The target is a tetratricopeptide repeat protein from Leptospira.

Target sequence: MRKYILLIFLLTTNINSDSLKNREIYTSECSKRNMISCYNLGHMFLYGIDGEKDLINAQKYFTLACNSNIEDACFGLTQMSKDGLGPENDLYKYTDYLSKLCQKGDSNNCGKLGNIFYNGNLVPKDLSKAHEYFKKSCNGGNDLGCAKVKVIQIEINNQQ

Starting minibinder sequence: MLTSEEITSLFNAVKKVMRRRLEGDDGPPDDEDEEELSKLSDEELPEKFKELFKKIIEEQRKQQ

A model of the two together, with the target as the first chain:
Amino acid sequence: MRKYILLIFLLTTNINSDSLKNREIYTSECSKRNMISCYNLGHMFLYGIDGEKDLINAQKYFTLACNSNIEDACFGLTQMSKDGLGPENDLYKYTDYLSKLCQKGDSNNCGKLGNIFYNGNLVPKDLSKAHEYFKKSCNGGNDLGCAKVKVIQIEINNQQ
Amino acid sequence: MLTSEEITSLFNAVKKVMRRRLEGDDGPPDDEDEEELSKLSDEELPEKFKELFKKIIEEQRKQQ
């Protein structure tokens, strides 16, 4: 009886050893503040890779990584929220991350924010915010941002 | 027979294509990997992401 119970545990562990190792490794690394490992673990839970799908843990580990400025994790939270797989409040996690970089003078991230609010694919369309962010991008030296300011101003005027 | 560098390049490219579609970035692709992956449909692209992510995990496992 005890011999077969131990053998069953060993066989189960061996059958899933590589997949269990990956989640155990990333969990340990995440607990030691490797935030890229938190991000990887989030995807493993989201897609059910090397274990069961778990949306609560996916959101939890993406949040840890996003709070430590892992851009891809912030995007992951926004995408989960957009798909109805996470809290509604997570919808703006990616744009909030980009906004912090834009405020520090990163004109490329200002341009990304302009595009995001202009197209409405990721968050609700907002032409006033798109115009604001394209202006910041233009003033930061991004020529594409300057071209977008002109285009968006025409569209705003036409909505009257 | 993809190398570790090729897998990484494709994974970064698929992330970029997926992100640019949601951001509304209509600019030209930055390289050949992005151009090739940009031909995938909205349904195919997440499956390609998952495939490449699994390969990235497998490459990391080999270093243990």
């Amino acid at each position: 009886m005890r011999k077969y119970i131990l053998l069953i545990f060993l066989l189960t562990t061996n059958i899933n050893s590589d997949s269990l190792k990956n989640r155990e490794i990333y969990t340990s690394e995440c607990s030691k503040r490797n935030m890229i490992s938190c991000y990887n673990l989030g995807h493993m839970f989201l897609y059910g890779i090397d274990g069961e799908k778990d949306l609560i843990n996916a959101q939890k580990y993406f949040t840890l990584a996003c709070n430590s400025n892992i851009e891809d994790a912030c995007f992951g939270l926004t995408q989960m929220s957009k798909d109805g797989l996470g809290p509604e409040n997570d919808l703006y996690k990616y744009t909030d991350y980009l906004s912090k970089l834009c405020q520090k003078g990163d004109s490329n991230n200002c341009g990304k924010l302009g595009n995001i609010f202009y197209n409405g694919n990721l968050v609700p369309k907002d032409l006033s915010k798109a115009h604001e962010y394209f202006k910041k991008s233009c003033n930061g030296g991004n020529d594409l941002g300057c071209a977008k300011v002109k285009v968006i101003q025409i569209e705003i005027n036409n909505q009257q | 027979m993809l190398t570790s560098e090729e897998i990484t390049s494709l994974f970064n490219a698929v992330k970029k294509v997926m992100r640019r579609r949601l951001e509304g970035d209509d600019g030209p692709p930055d390289d050949e990997d992005e151009e090739e992956l940009s031909k995938l449909s909205d349904e195919e692209l997440p499956e390609k992401f998952k495939e490449l992510f699994k390969k990235i995990i497998e490459e990391q496992r080999k270093q243990q």

Every structure and binding outcome described here is a computed prediction, and none has been measured.

The first candidate, Glu23Val + Phe53Asn, has a strongly unfavorable predicted effect on binding. In the starting design, our template, Glu23 on helix 1 hydrogen-bonds to the target's Tyr94, while Phe53 on helix 3 nestles among the target's Asn40, His43, Met44 and Ile49. With both replaced, the binder cannot be placed reliably, so there are no new contacts to read, and neither replacement can be singled out as the cause.

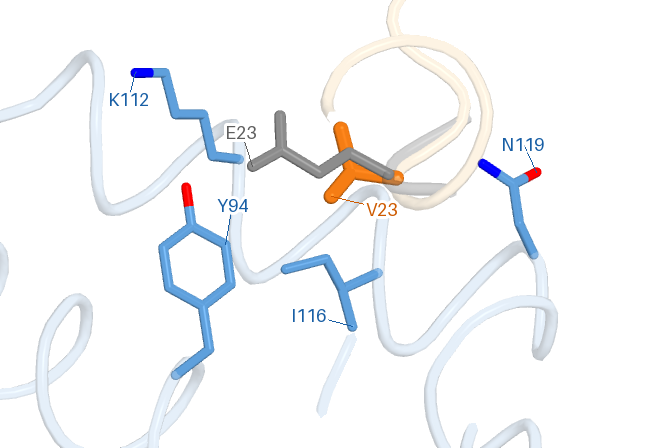
Glu23Val with target residues Tyr94, Lys112, Ile116 and Asn119, showing the old side chain in gray, the new one in orange and the target's residues in blue. These views use one predicted model apiece and draw its polar contacts as dashes; the text goes by what most predictions agree on, which may be fewer bonds.

Looking at Phe53His, the predicted verdict is strongly unfavorable. Histidine still meets the target's His43 and Ile49 but gives up Asn40 and Met44. Nearby, the binder's Lys54 loses target Ile49, and its Ile57 loses target Tyr26. A smaller, more polar ring probably fills this partly hydrophobic patch poorly, loosening the neighboring part of helix 3.

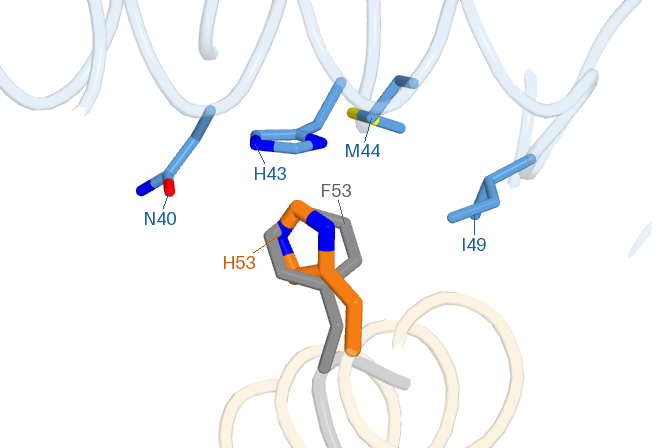
Phe53His with target residues Asn40, His43, Met44 and Ile49.

With Gln64Ile, predicted binding holds steady against the template. This is the binder's last residue, and either side chain only grazes the target's Ile25. Extra hydrophobicity seems to offer little at so loose a contact, and the template is unchanged.

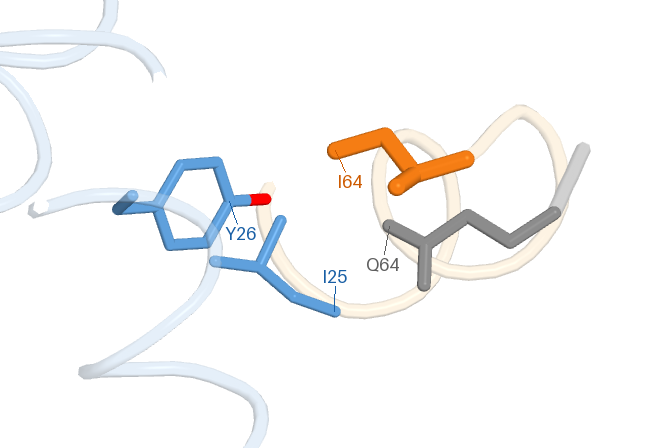
Gln64Ile with target residues Ile25 and Tyr26.

Lys15Glu leaves the design a weaker binder in the prediction. Lys15, on helix 1, forms a salt bridge with the target's Asp72. Glutamate finds a hydrogen bond to the target's Tyr39 but puts a negative charge beside Asp72. Trading attraction for repulsion likely costs more than the new bond returns.

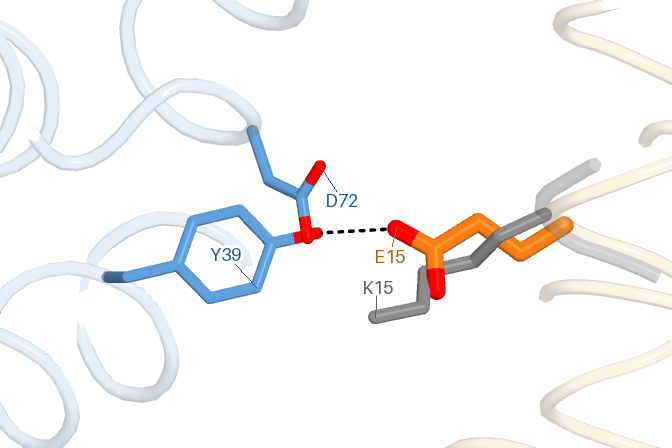
Lys15Glu with target residues Tyr39 and Asp72.

What is modeled next is Arg19Asn, and it appears to impair binding. Arg19, one helical turn beyond Lys15, forms salt bridges with the target's Glu71 and Asp72 and lies against its Phe75. Asparagine keeps only the Phe75 contact, and the binder's Ile57 also loses target Asn22. The acidic pair seems to need a long, positively charged partner.

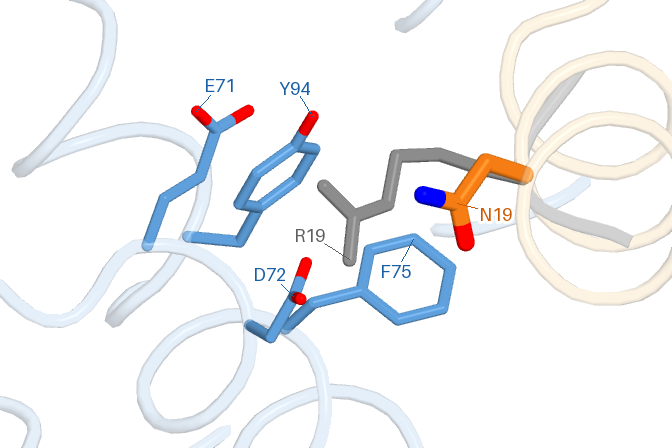
Arg19Asn with target residues Glu71, Asp72, Phe75 and Tyr94.

For Leu22Phe, the computed effect on binding is neutral. Leu22, near the end of helix 1, rests against the target's Phe75 and Leu122. Phenylalanine keeps both and extends to the target's Lys82 and Asn121. The ring is accommodated, but touching more residues does not by itself make a better design, and leucine stays.

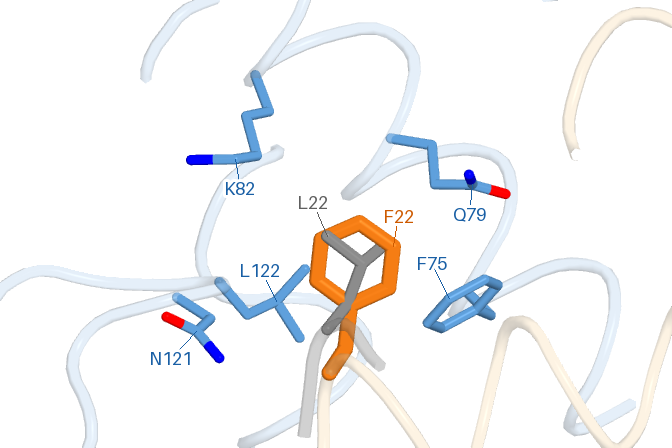
Leu22Phe with target residues Phe75, Gln79, Lys82, Asn121 and Leu122.

Turning to Lys15Thr, the predicted verdict is unfavorable. The short, neutral threonine gives up the salt bridge to the target's Asp72 and makes no lasting contact in its place. Since it introduces no repulsion, this candidate suggests that lysine contributes something of its own through its reach and charge.

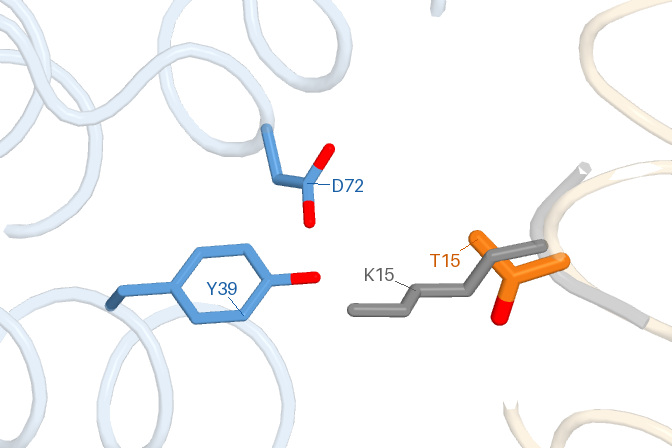
Lys15Thr with target residues Tyr39 and Asp72.

With Gly24Tyr, modeled binding deteriorates sharply. Gly24 sits in the loop after helix 1 and only brushes the target's Asn115 and Asn119. Tyrosine presses against Asn119, the binder settles into a different position, and its Glu23 no longer lies against target Tyr94. There may be too little room here for a ring, or the turn may need a backbone shape that glycine adopts most easily.

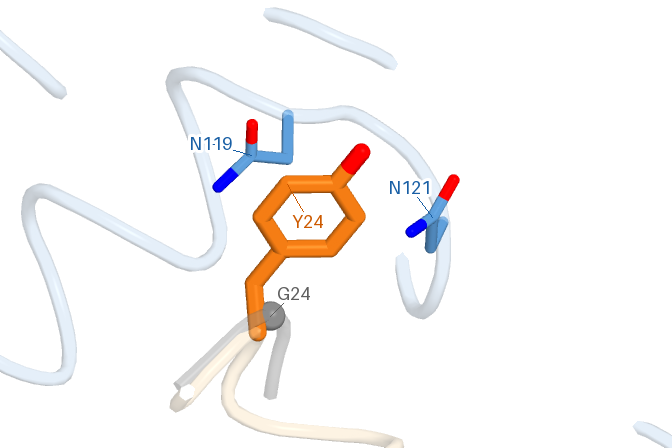
Gly24Tyr with target residues Asn119 and Asn121.

Phe49Trp + Lys50Tyr leaves the design a far weaker binder in the prediction. On helix 3, tryptophan keeps Phe49's contacts with the target's His43 and Tyr47. Position 50 switches from the target's Tyr47 to its Ile49, which the binder's Lys54 no longer touches. The backbone of binder Leu22 gains a hydrogen bond to target Asn119. The larger rings may crowd helix 3, though this candidate cannot separate their effects.

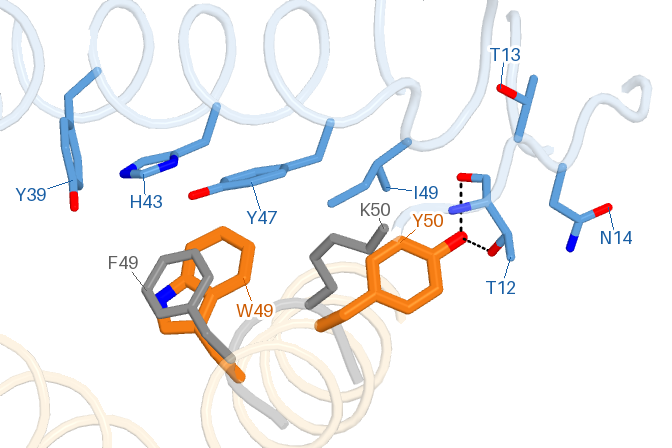
Phe49Trp + Lys50Tyr with target residues Thr12, Thr13, Asn14, Tyr39, His43, Tyr47 and Ile49.

The next candidate models Gly24Leu, which appears to impair binding severely. Like tyrosine, leucine leans on the target's Asn119, and the binder's Glu23 again loses its packing against target Tyr94. A similar result from an aliphatic and an aromatic side chain suggests that the trouble is added bulk or the loss of glycine's flexibility.

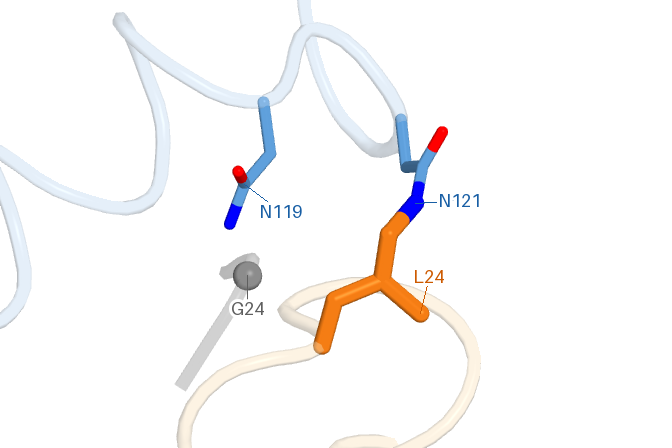
Gly24Leu with target residues Asn119 and Asn121.

For Leu22Val, the computed effect on binding is favorable. Valine keeps the contacts with the target's Phe75 and Leu122, and the backbones of binder residues 22 and 23 gain hydrogen bonds to target Asn119 and Asn115, respectively. The binder's Arg21 gives up a backbone bond to target Asn121. Leucine and phenylalanine both fit here, but the smaller valine may let the helix end seat better.

The binder's Glu23 also stops packing against target Tyr94 while keeping its hydrogen bond, so that loss alone is unlikely to explain the Gly24 results. This candidate becomes the template.

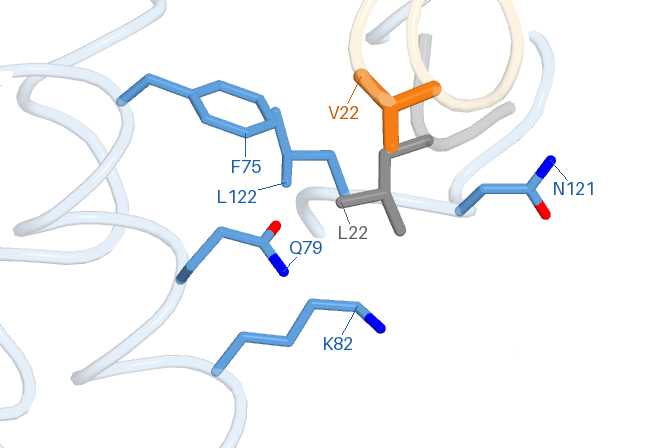
Leu22Val with target residues Phe75, Gln79, Lys82, Asn121 and Leu122.

Looking at Lys50Phe, the predicted verdict is strongly unfavorable. Lysine lies along the target's Tyr47, whereas phenylalanine touches both Tyr47 and the target's Ile49. The binder moves on the target, and its Lys54 loses Ile49, as it did in the candidate containing Lys50Tyr. A rigid ring at position 50 probably intrudes where a slender, flexible chain fits.

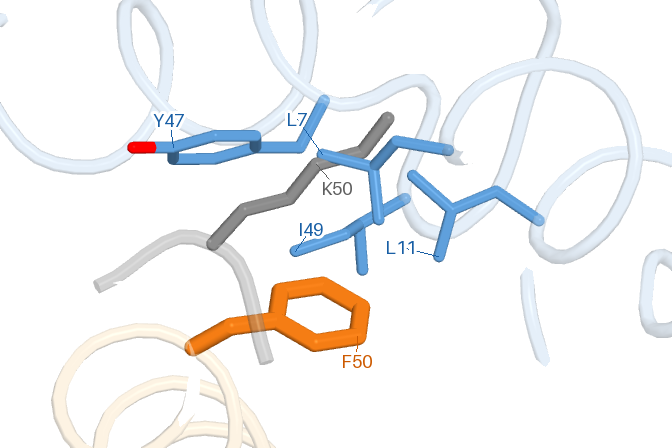
Lys50Phe with target residues Leu7, Leu11, Tyr47 and Ile49.

With Gln63Lys, predicted binding is about level with the template. Neither side chain at this far end of helix 3 keeps in touch with the target, so the added charge has no evident partner. The replacement is not retained.

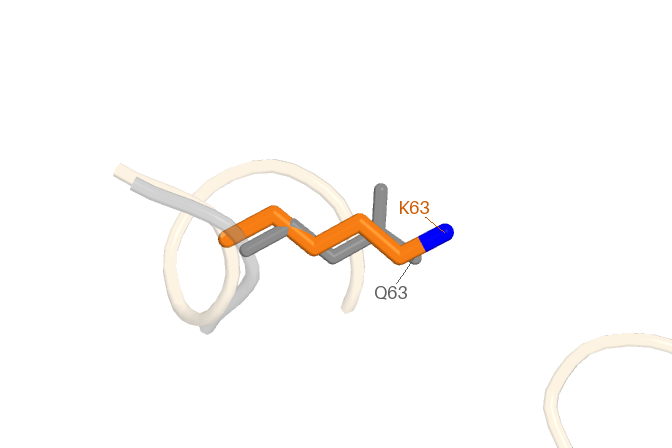
Gln63Lys, with no target residue close enough to be drawn.

Lys54Met leaves the design an equally good binder in the prediction. Methionine rests on the target's Ile49 just as lysine does, and the binder's Met18 picks up a contact with target Phe75. Position 54 seems to use the nonpolar length of its side chain more than its charge. The template keeps lysine.

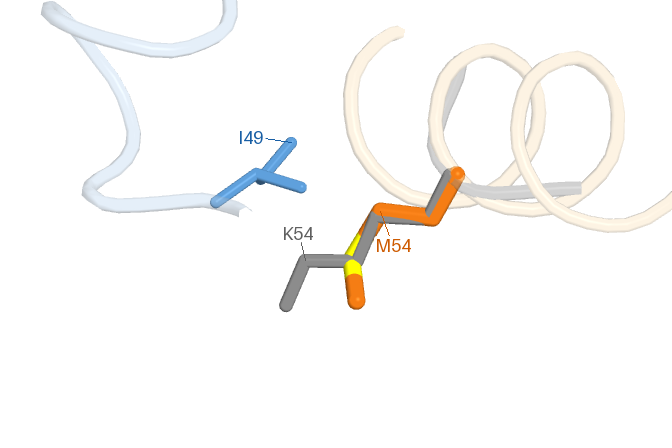
Lys54Met with target residue Ile49.

What is modeled now is Glu23Gln, and it appears to leave binding unaffected. Glutamine preserves the hydrogen bond to the target's Tyr94, the contact with its Lys112 and the backbone bond to its Asn115, though it loses target Ile116. The binder's Met18 again meets target Phe75. An amide can hydrogen-bond much as a carboxylate does, so the negative charge looks dispensable. Glutamate remains in the template.

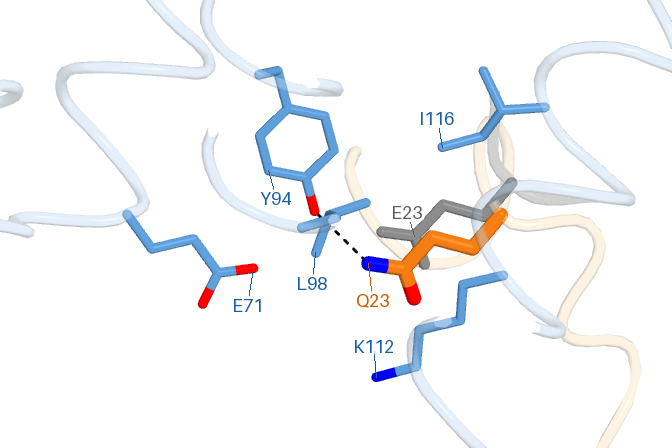
Glu23Gln with target residues Glu71, Tyr94, Leu98, Lys112 and Ile116.

For Phe11Met, the computed effect on binding is favorable. Neither residue at this helix 1 position holds a contact with the target. Elsewhere, the binder's Met18 meets target Phe75 and its Gln60 hydrogen-bonds to target Asn22, while its Lys15 stays against target Asp72 without the salt bridge. These mixed changes do not clearly explain the gain, which may come from how the binder's own helices fit together. Met11 joins Val22 in the template.

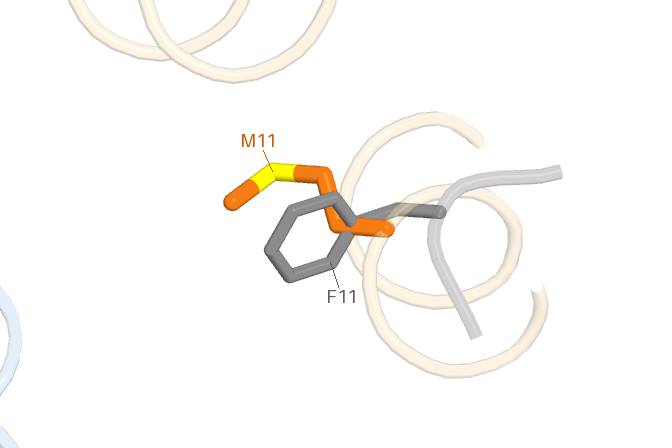
Phe11Met, with no target residue close enough to be drawn.

Turning to Thr8Ile, the predicted verdict is neutral. Position 8, early in helix 1, has no persistent target contact with either side chain. The backbone bond from the binder's Val22 to target Asn119 disappears without evident cost, a caution against crediting any single hydrogen bond too heavily. Threonine stays.

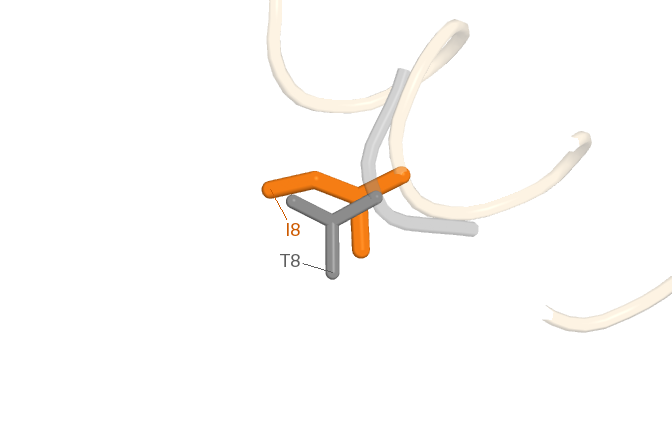
Thr8Ile, with no target residue close enough to be drawn.

With Met18Gln + Ile56Leu, modeled binding improves over the template. On helix 1, glutamine lies against the target's Phe75 as methionine does. On helix 3, neither isoleucine nor leucine at position 56 engages the target. The contacts offer no explanation, and because the replacements arrive together, neither can take the credit. Both are carried forward.

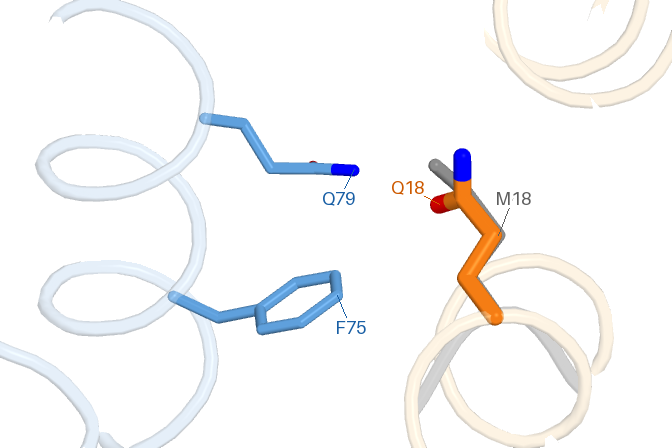
Met18Gln with target residues Phe75 and Gln79.

This last candidate is the best overall. It carries Phe11Met + Met18Gln + Leu22Val + Ile56Leu, has a confidently modeled interface, and is predicted to bind far better than the starting design.

Final sequence: MLTSEEITSLMNAVKKVQRRRVEGDDGPPDDEDEEELSKLSDEELPEKFKELFKKLIEEQRKQQ

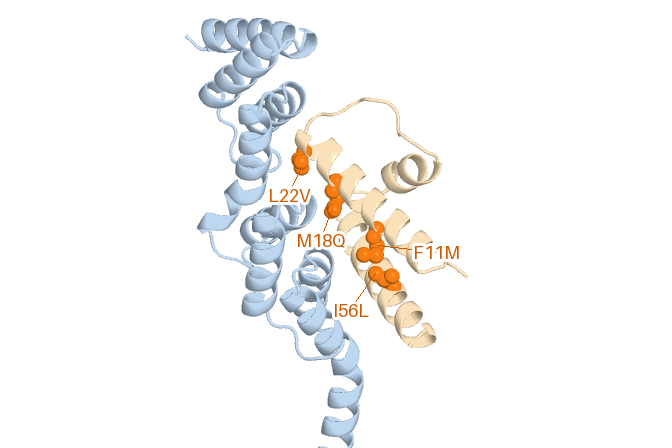
The whole final complex, with the target in pale blue, the binder in pale orange and the side chains that differ from the start as orange spheres.

The predictions favor a binder that engages this target through two helices. On helix 1, they favor long, positive side chains at positions 15 and 19, facing the target's acidic Glu71 and Asp72, with Arg19 supplying the salt bridges in the final design. Position 22 does best with a compact hydrophobic residue against the target's Phe75 and Leu122, with Gln18 also resting on Phe75. Position 23 suits a hydrogen-bonding partner for the target's Tyr94, either glutamate or glutamine, followed by glycine at 24.

On helix 3, the predictions favor Phe53 among the target's Asn40, His43, Met44, Tyr47 and Ile49, with a slender lysine at 50 along target Tyr47 and either lysine or methionine at 54. The binder's Phe49, Ile57, Gln60 and Arg61 complete this face, the last two with a hydrogen bond to target Tyr26 and a salt bridge to target Asp50, although none of them is tested alone.

The predictions argue against short or acidic residues at binder positions 15 and 19, bulk at 24, an aromatic ring at 50 and a smaller, polar residue at 53. They favor modest adjustments that preserve the fit, including some away from the interface such as Met11, over larger side chains that simply touch more of the target.